# Changing a nanobody against serine protease inhibitor Kazal-type 1

An arginine on a loop of serine protease inhibitor Kazal-type 1 stood out as a positive charge in a site rich in prolines and other uncharged residues. This mammalian protein was the target, and the binder was a nanobody. All structures and binding effects described here came from computation rather than experiment.

Target sequence: MSSYLQGCRGYTVVLNSQFPETSEYRTPNCNQYKLPGCPRDLSPVCGSDMATYPNECTLCMKIREDGHDIKIIRSGPC

Starting nanobody: QVQLVESGGGLVQAGGSLRLSCAASGSSLSKSDMGWYRQAPGKQRELVAAIDYGDEAAYADSVKGRFTLSRDNAKNTVYLQMNSLKPEDTAVYYCNVLGRRQYWGQGTQVTVSS

Residues are numbered sequentially along each chain, not by an antibody scheme. Every change was made in the nanobody, and each variant was compared with the parent sequence, meaning the best design up to that point.

## E56->W, A57->E and L98->S

Together, E56->W, A57->E and L98->S likely disfavored complex formation. In the parent sequence, E56 in CDR2 formed a salt bridge with target R40, which A57 only grazed, and L98 in CDR3 rested against target T52 and P54. The variant could not be placed reliably. Tryptophan removed a complementary charge and serine removed hydrophobic bulk, so either might have contributed.

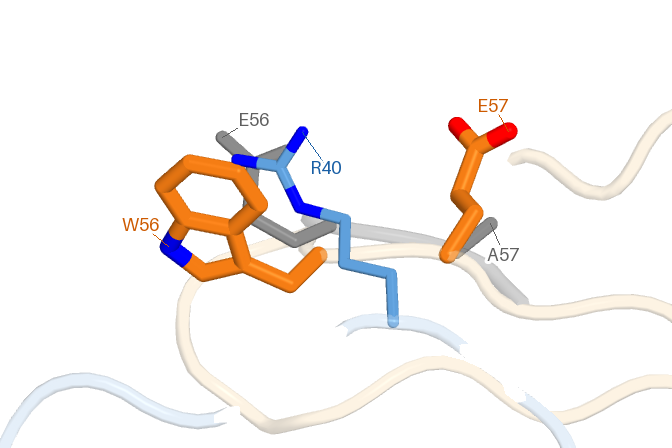
E56->W and A57->E near target R40, with the variant laid onto the earlier pose, old side chains in gray, new ones in orange and target residues in blue. Throughout, dashed lines are the polar contacts of just the one model drawn; the description keeps to bonds found in a majority of the models.

## A57->G and R100->P

A57->G with R100->P was predicted to enhance affinity. Position 57 still only brushed target R40, but in CDR3, P100 settled against target M50, whereas R100 had merely skimmed target A51. The backbone hydrogen bond to target T52 passed from G99 to L98, and E56 lost its close packing with R40. Proline may have stiffened the loop while offering methionine a nonpolar partner, though its effect was not isolated. Both changes were carried forward.

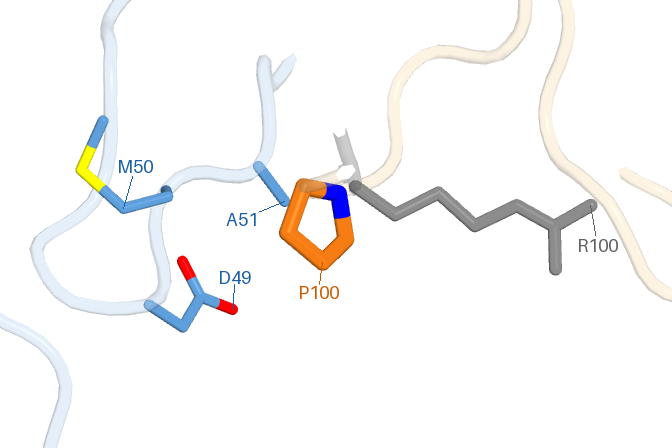
R100->P near target D49, M50 and A51, with the old binder laid onto the new pose.

## Y59->L and G99->M

The Y59->L, G99->M variant was expected to bind much more weakly than the parent sequence. Y59 in CDR2 had made backbone hydrogen bonds to target R40 and L42, while G99 lay just within reach of target M50 and A51. No dependable pose emerged. Leucine can make the same backbone bonds, so any harm at 59 was presumably indirect, and methionine may have restricted a turn that suited glycine.

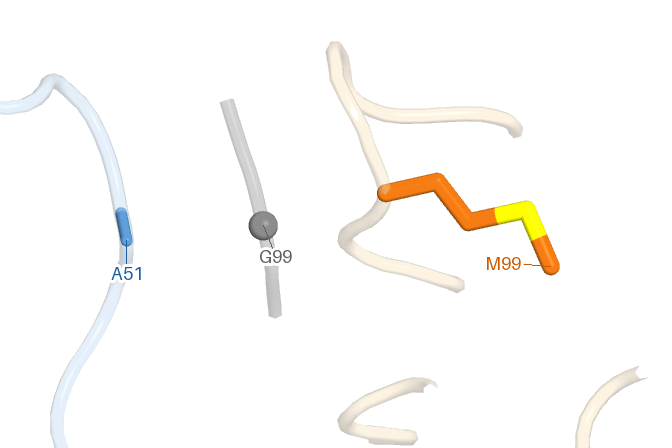
G99->M near target A51, with the variant laid onto the earlier pose.

## G57->D, A58->G and Y59->F

According to the model, G57->D, A58->G and Y59->F together likely diminished binding sharply. This CDR2 stretch had run alongside the target loop, with A58 against target R40 and L42 and the Y59 backbone bonded to both. The variant's placement was uncertain. Glycine removed the methyl group at 58 and may have loosened the stretch, but the three effects could not be separated.

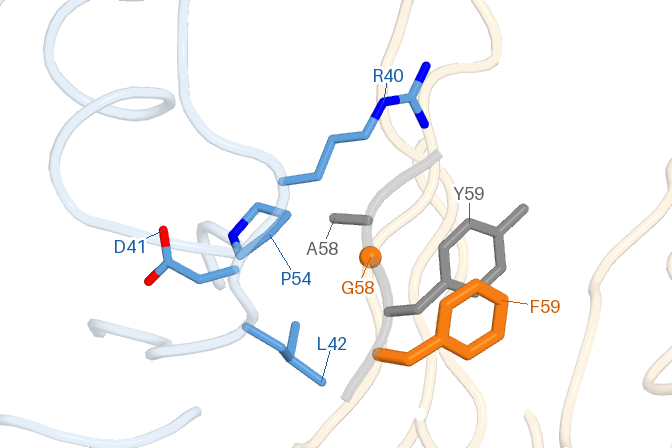
A58->G and Y59->F with target R40, D41, L42 and P54.

## A58->V

A58->V was probably indistinguishable from the parent sequence in predicted binding. Alanine had touched target R40 and L42, whereas valine touched R40 and P54. The slightly larger side chain apparently traded one nonpolar contact for another, and the change was not kept.

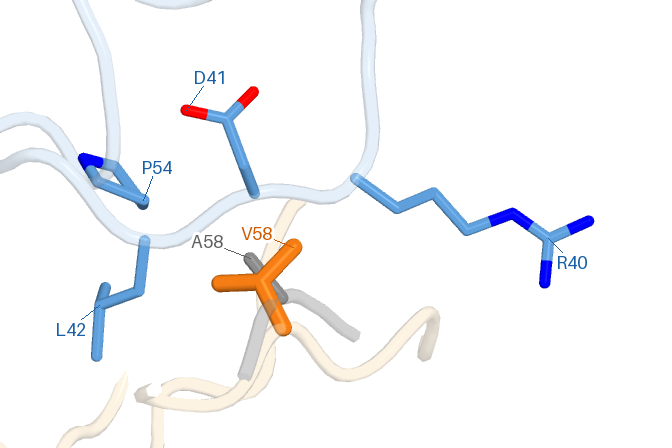
A58->V with target R40, D41, L42 and P54.

## L98->Y

L98->Y likely disfavored complex formation strongly. Leucine had lain against target T52 and P54 while its backbone bonded to T52, and with tyrosine the model found no convincing arrangement. Because this change came alone, the loss could be assigned to position 98. A rigid ring plausibly fitted poorly where the two backbones had to approach closely.

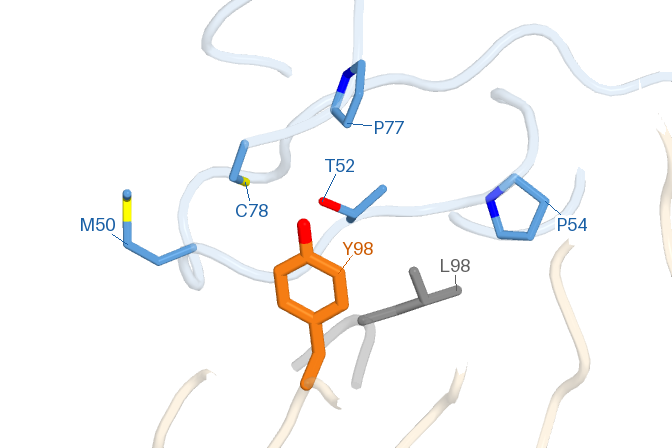
L98->Y near target M50, T52, P54, P77 and C78, with the variant laid onto the earlier pose.

## Y59->W and L98->W

Y59->W with L98->W was predicted to reduce affinity greatly. Both original residues had made backbone hydrogen bonds, Y59 to target R40 and L42, and L98 to target T52. The variant had no trustworthy pose. As with tyrosine, a large ring may have been a poor match for position 98, although the tryptophan at 59 could also have mattered.

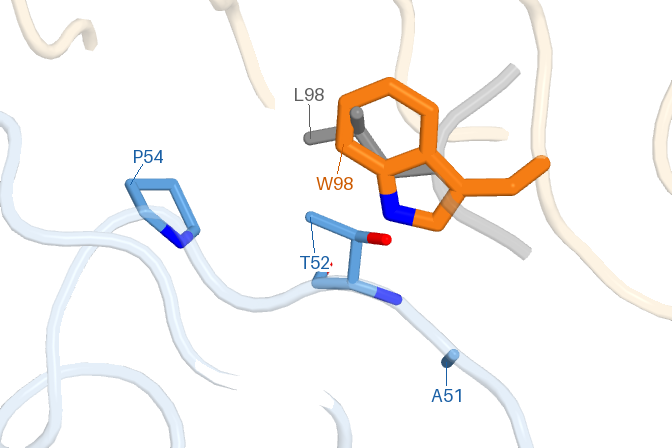
L98->W near target A51, T52 and P54, with the variant laid onto the earlier pose.

## A50->V, L98->I and G99->R

With A50->V, L98->I and G99->R, modelled binding was far weaker. A50 in CDR2 and L98 had both touched target P54, and G99 had sat at the edge of target M50 and A51. New contacts could not be assigned with confidence. Isoleucine branches closer to the backbone than leucine, and arginine is far larger than glycine, so distortion of CDR3 was one possible cause.

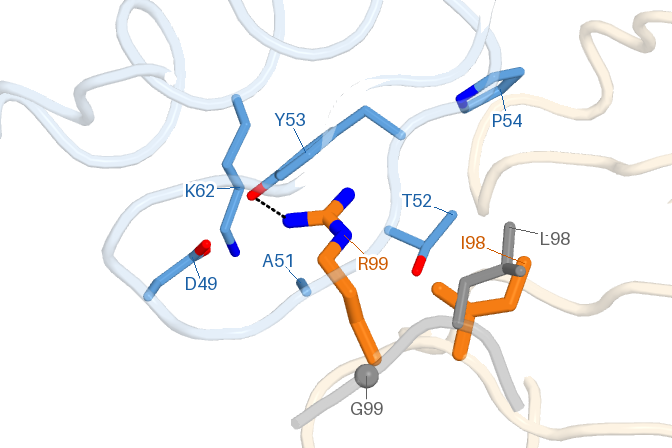
L98->I and G99->R with target D49, A51, T52, Y53, P54 and K62.

## A50->L and A58->M

In the model, A50->L with A58->M likely had little effect on binding. L50 added target L42 to its contact with P54, and M58 added P54 to R40 and L42. Framework L47 also reached target P77, and P100 reached target A51. The contacts did not explain why extra packing brought no predicted gain, and the parent sequence stayed.

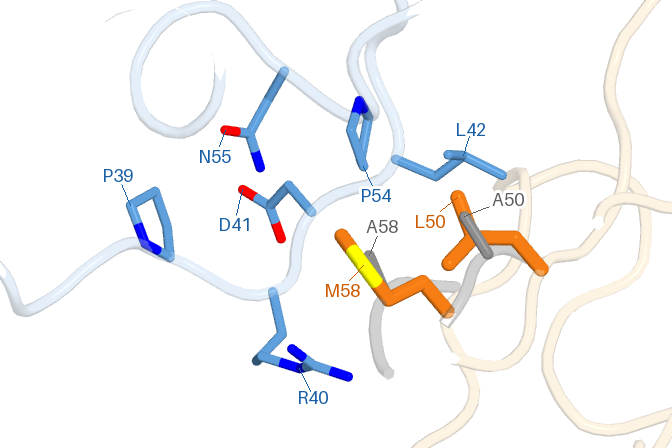
A58->M and A50->L with target P39, R40, D41, L42, P54 and N55.

## D33->T

D33->T probably made the predicted complex tighter. The aspartate in CDR1 had made no lasting contact, whereas threonine leaned on target P54. Its methyl group plausibly suited the nonpolar proline ring better than a carboxylate, which is costly to strip of water. This single change joined the parent sequence.

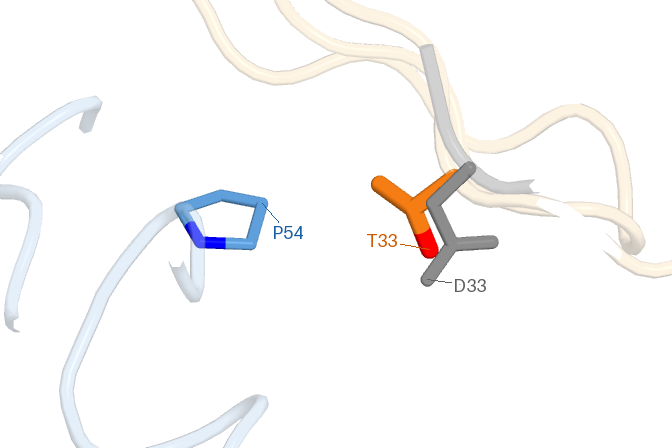
D33->T beside target P54.

## E56->D and A58->Y

E56->D with A58->Y likely favored complex formation strongly. D56 preserved the salt bridge and packing with target R40 using a shorter side chain. In this parent sequence A58 touched only R40, but tyrosine spread across target R40, L42, P54 and the helix residue T58. Its broad ring offered a plausible explanation, though aspartate may have shared the credit. Both changes were carried forward.

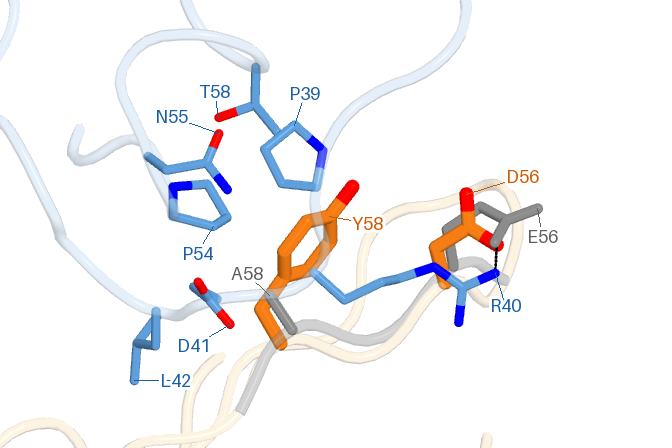
A58->Y and E56->D with target P39, R40, D41, L42, P54, N55 and T58.

## Y58->N and L98->M

Y58->N with L98->M was predicted to reduce affinity markedly. N58 gained hydrogen bonds to the backbone of target P39 and D41 and still touched R40, L42 and P54, but no longer reached target T58. M98 kept leucine's packing and backbone bond with target T52. Elsewhere, P100 gained target A51 and L47 lost target P77. The new hydrogen bonds may not have repaid the loss of the ring, and the variant was dropped.

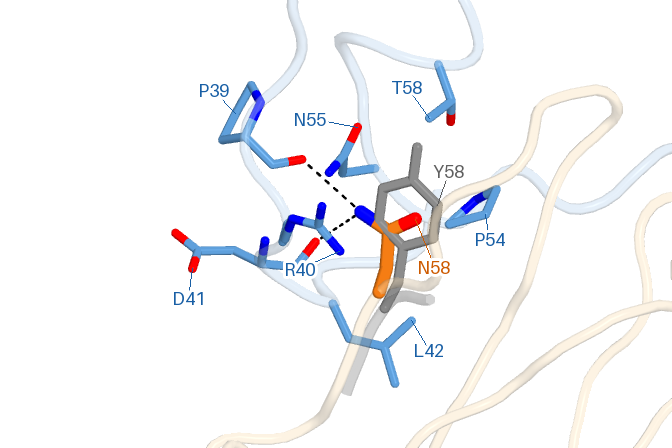
Y58->N with target P39, R40, D41, L42, P54, N55 and T58.

## D56->F and Y58->H

The D56->F, Y58->H variant was expected to bind more weakly than the parent sequence. F56 still lay against target R40 but could not form a salt bridge. Like asparagine, H58 bonded to the backbone of target P39 and D41 while falling short of target T58. Either the missing charge or the smaller ring could have accounted for the decline.

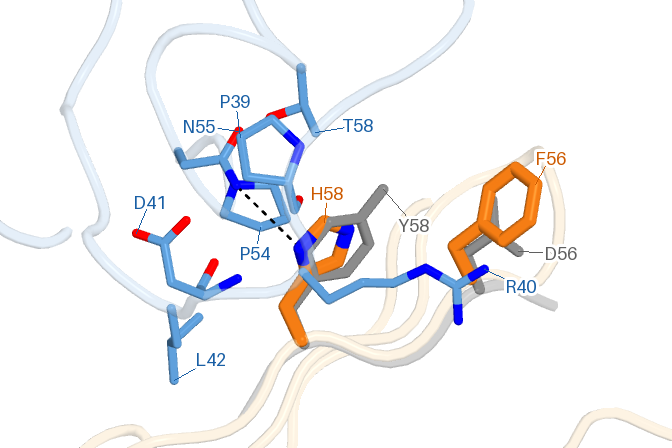
Y58->H and D56->F with target P39, R40, D41, L42, P54, N55 and T58.

## Y58->H and G99->H

By the model's account, Y58->H with G99->H likely diminished binding severely. H58 again lost target T58, despite hydrogen bonds to target P39, D41 and N55. H99 went well beyond glycine's light touch, meeting target A51, Y53 and K62 and hydrogen bonding to that tyrosine. The nanobody's own Y53 came against target E65, but P100 lost target M50. The added contacts seemingly failed to replace those they displaced.

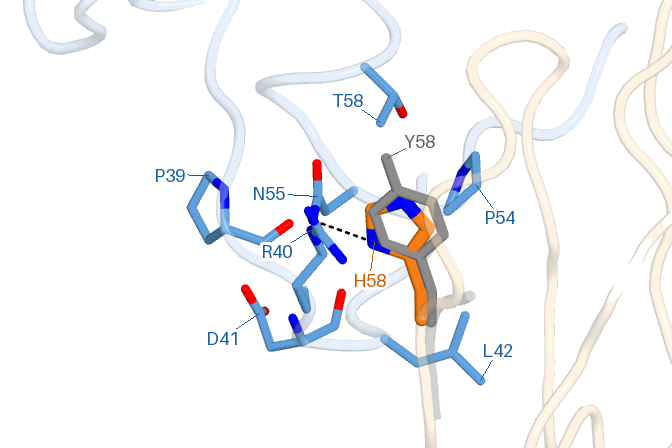
Y58->H with target P39, R40, D41, L42, P54, N55 and T58.

## Y53->I and L98->I

Y53->I with L98->I probably left the predicted complex much looser. In CDR2, I53 lost tyrosine's hydrogen bond to target E65. I98 touched target T52 and P77 but lacked the backbone bond to T52. The whole pose shifted: nanobody Y58, K64 and P100 gained target N55, D41 and C78 respectively, while L47 lost target P44 and P77, and A50 lost target P54. Isoleucine's branching at 98 may have disturbed the backbone pairing.

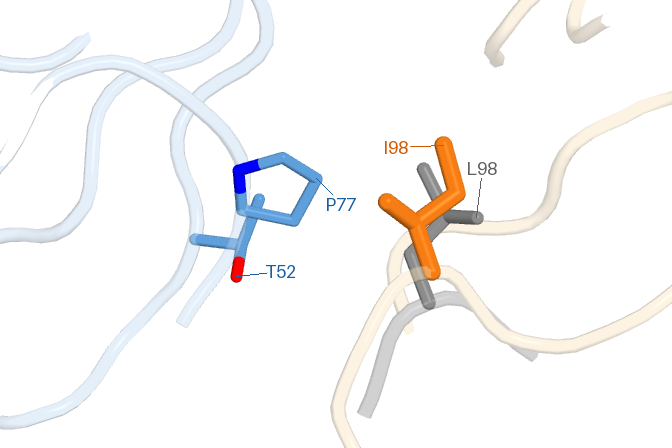
L98->I near target T52 and P77, with the old binder laid onto the new pose.

## D56->E and P100->R

D56->E with P100->R, which restored two starting residues, likely disfavored complex formation. E56 retained the packing and salt bridge with target R40. R100, however, only skirted target D49, M50 and A51, where proline had sat firmly against M50. This agreed with a useful role for P100, although glutamate's extra length might also have counted.

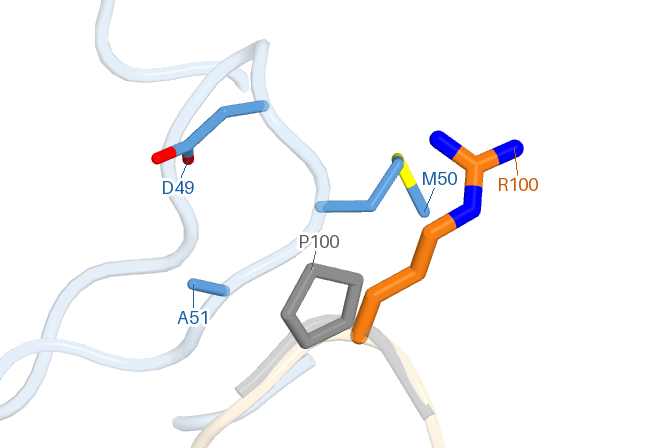
P100->R with target D49, M50 and A51.

## L29->I, Y53->P and D55->G

L29->I, Y53->P and D55->G together were predicted to enhance affinity. None of the new residues, in CDR1 and CDR2, touched the target consistently, and P53 gave up the hydrogen bond to target E65, so contacts did not explain the gain. Proline and glycine might have favored a helpful CDR2 turn. All three changes were kept, and the result suggested that the E65 bond was dispensable.

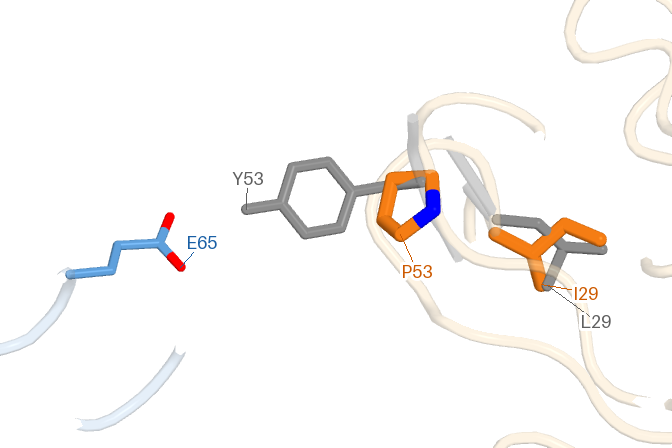
Y53->P and L29->I with target E65.

## D56->P, Y58->F and Y59->R

With D56->P, Y58->F and Y59->R, modelled binding was weaker than for the parent sequence. P56 stayed against target R40 without the salt bridge. F58 kept target R40, L42, P54 and T58 but lost D41, which tyrosine touched in this parent sequence. R59 preserved the backbone bond to L42, and L98 gained target P54. The lost charge or missing hydroxyl may have been responsible, but neither was tested alone.

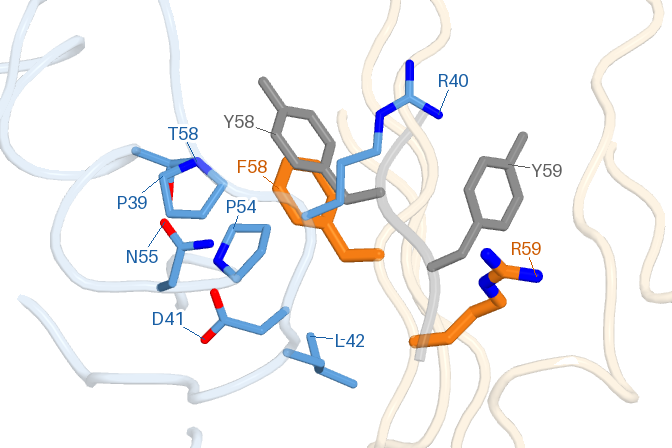
Y58->F and Y59->R with target P39, R40, D41, L42, P54, N55 and T58.

## A50->V and L98->E

A50->V with L98->E likely disfavored complex formation strongly. V50 added target L42 to its contact with P54, while T33 lost P54. E98 still touched and hydrogen bonded to target T52, but the backbone-to-backbone bond was gone. That loss, along with the cost of partly burying a charge, offered a reasonable explanation, and the parent sequence stayed.

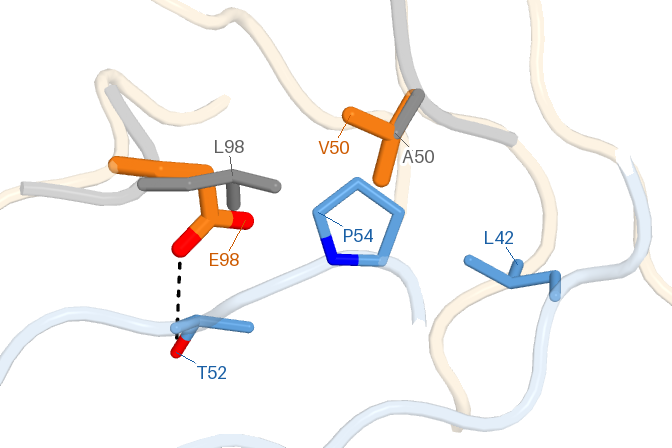
L98->E and A50->V with target L42, T52 and P54.

## The resulting design

The best design overall carried L29->I, D33->T, Y53->P, D55->G, E56->D, A57->G, A58->Y and R100->P. It was predicted to bind far better than the starting nanobody, with a confidently modelled interface.

Final nanobody: QVQLVESGGGLVQAGGSLRLSCAASGSSISKSTMGWYRQAPGKQRELVAAIDPGGDGYYADSVKGRFTLSRDNAKNTVYLQMNSLKPEDTAVYYCNVLGPRQYWGQGTQVTVSS

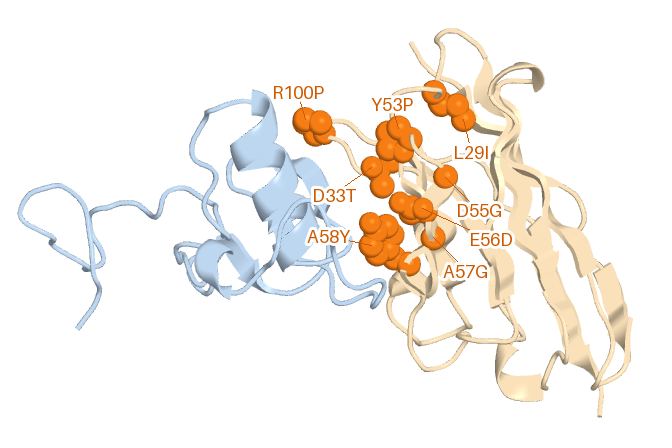
The whole final complex, with the target in pale blue, the binder in pale orange and side chains that differ from the start as orange spheres.

## What this target wants from a binder

In CDR2, the predictions favored an acidic residue at 56 to pair with target R40, and a tyrosine at 58 spanning target R40, D41, L42, P54 and T58. Around them, T33 and A50 covered target P54, the Y59 backbone bonded to target L42, framework L47 met target L42, P44 and P77, and framework Y37 also met P77.

In CDR3, the predictions favored leucine at 98 with its backbone bonded to target T52, glycine at 99, and proline at 100 against target M50. Every variant that replaced L98, G99 or Y59 fared worse, though only L98->Y was tested alone.

The predictions argued against removing the charge at 56, placing small polar residues at 58, or putting rings, early branching or charge at 98. Extra aliphatic bulk at 50 and 58 brought no gain. Overall, they favored close nonpolar packing around the salt bridge and backbone pairings, and did not reward added hydrogen bonds that came at the expense of that fit.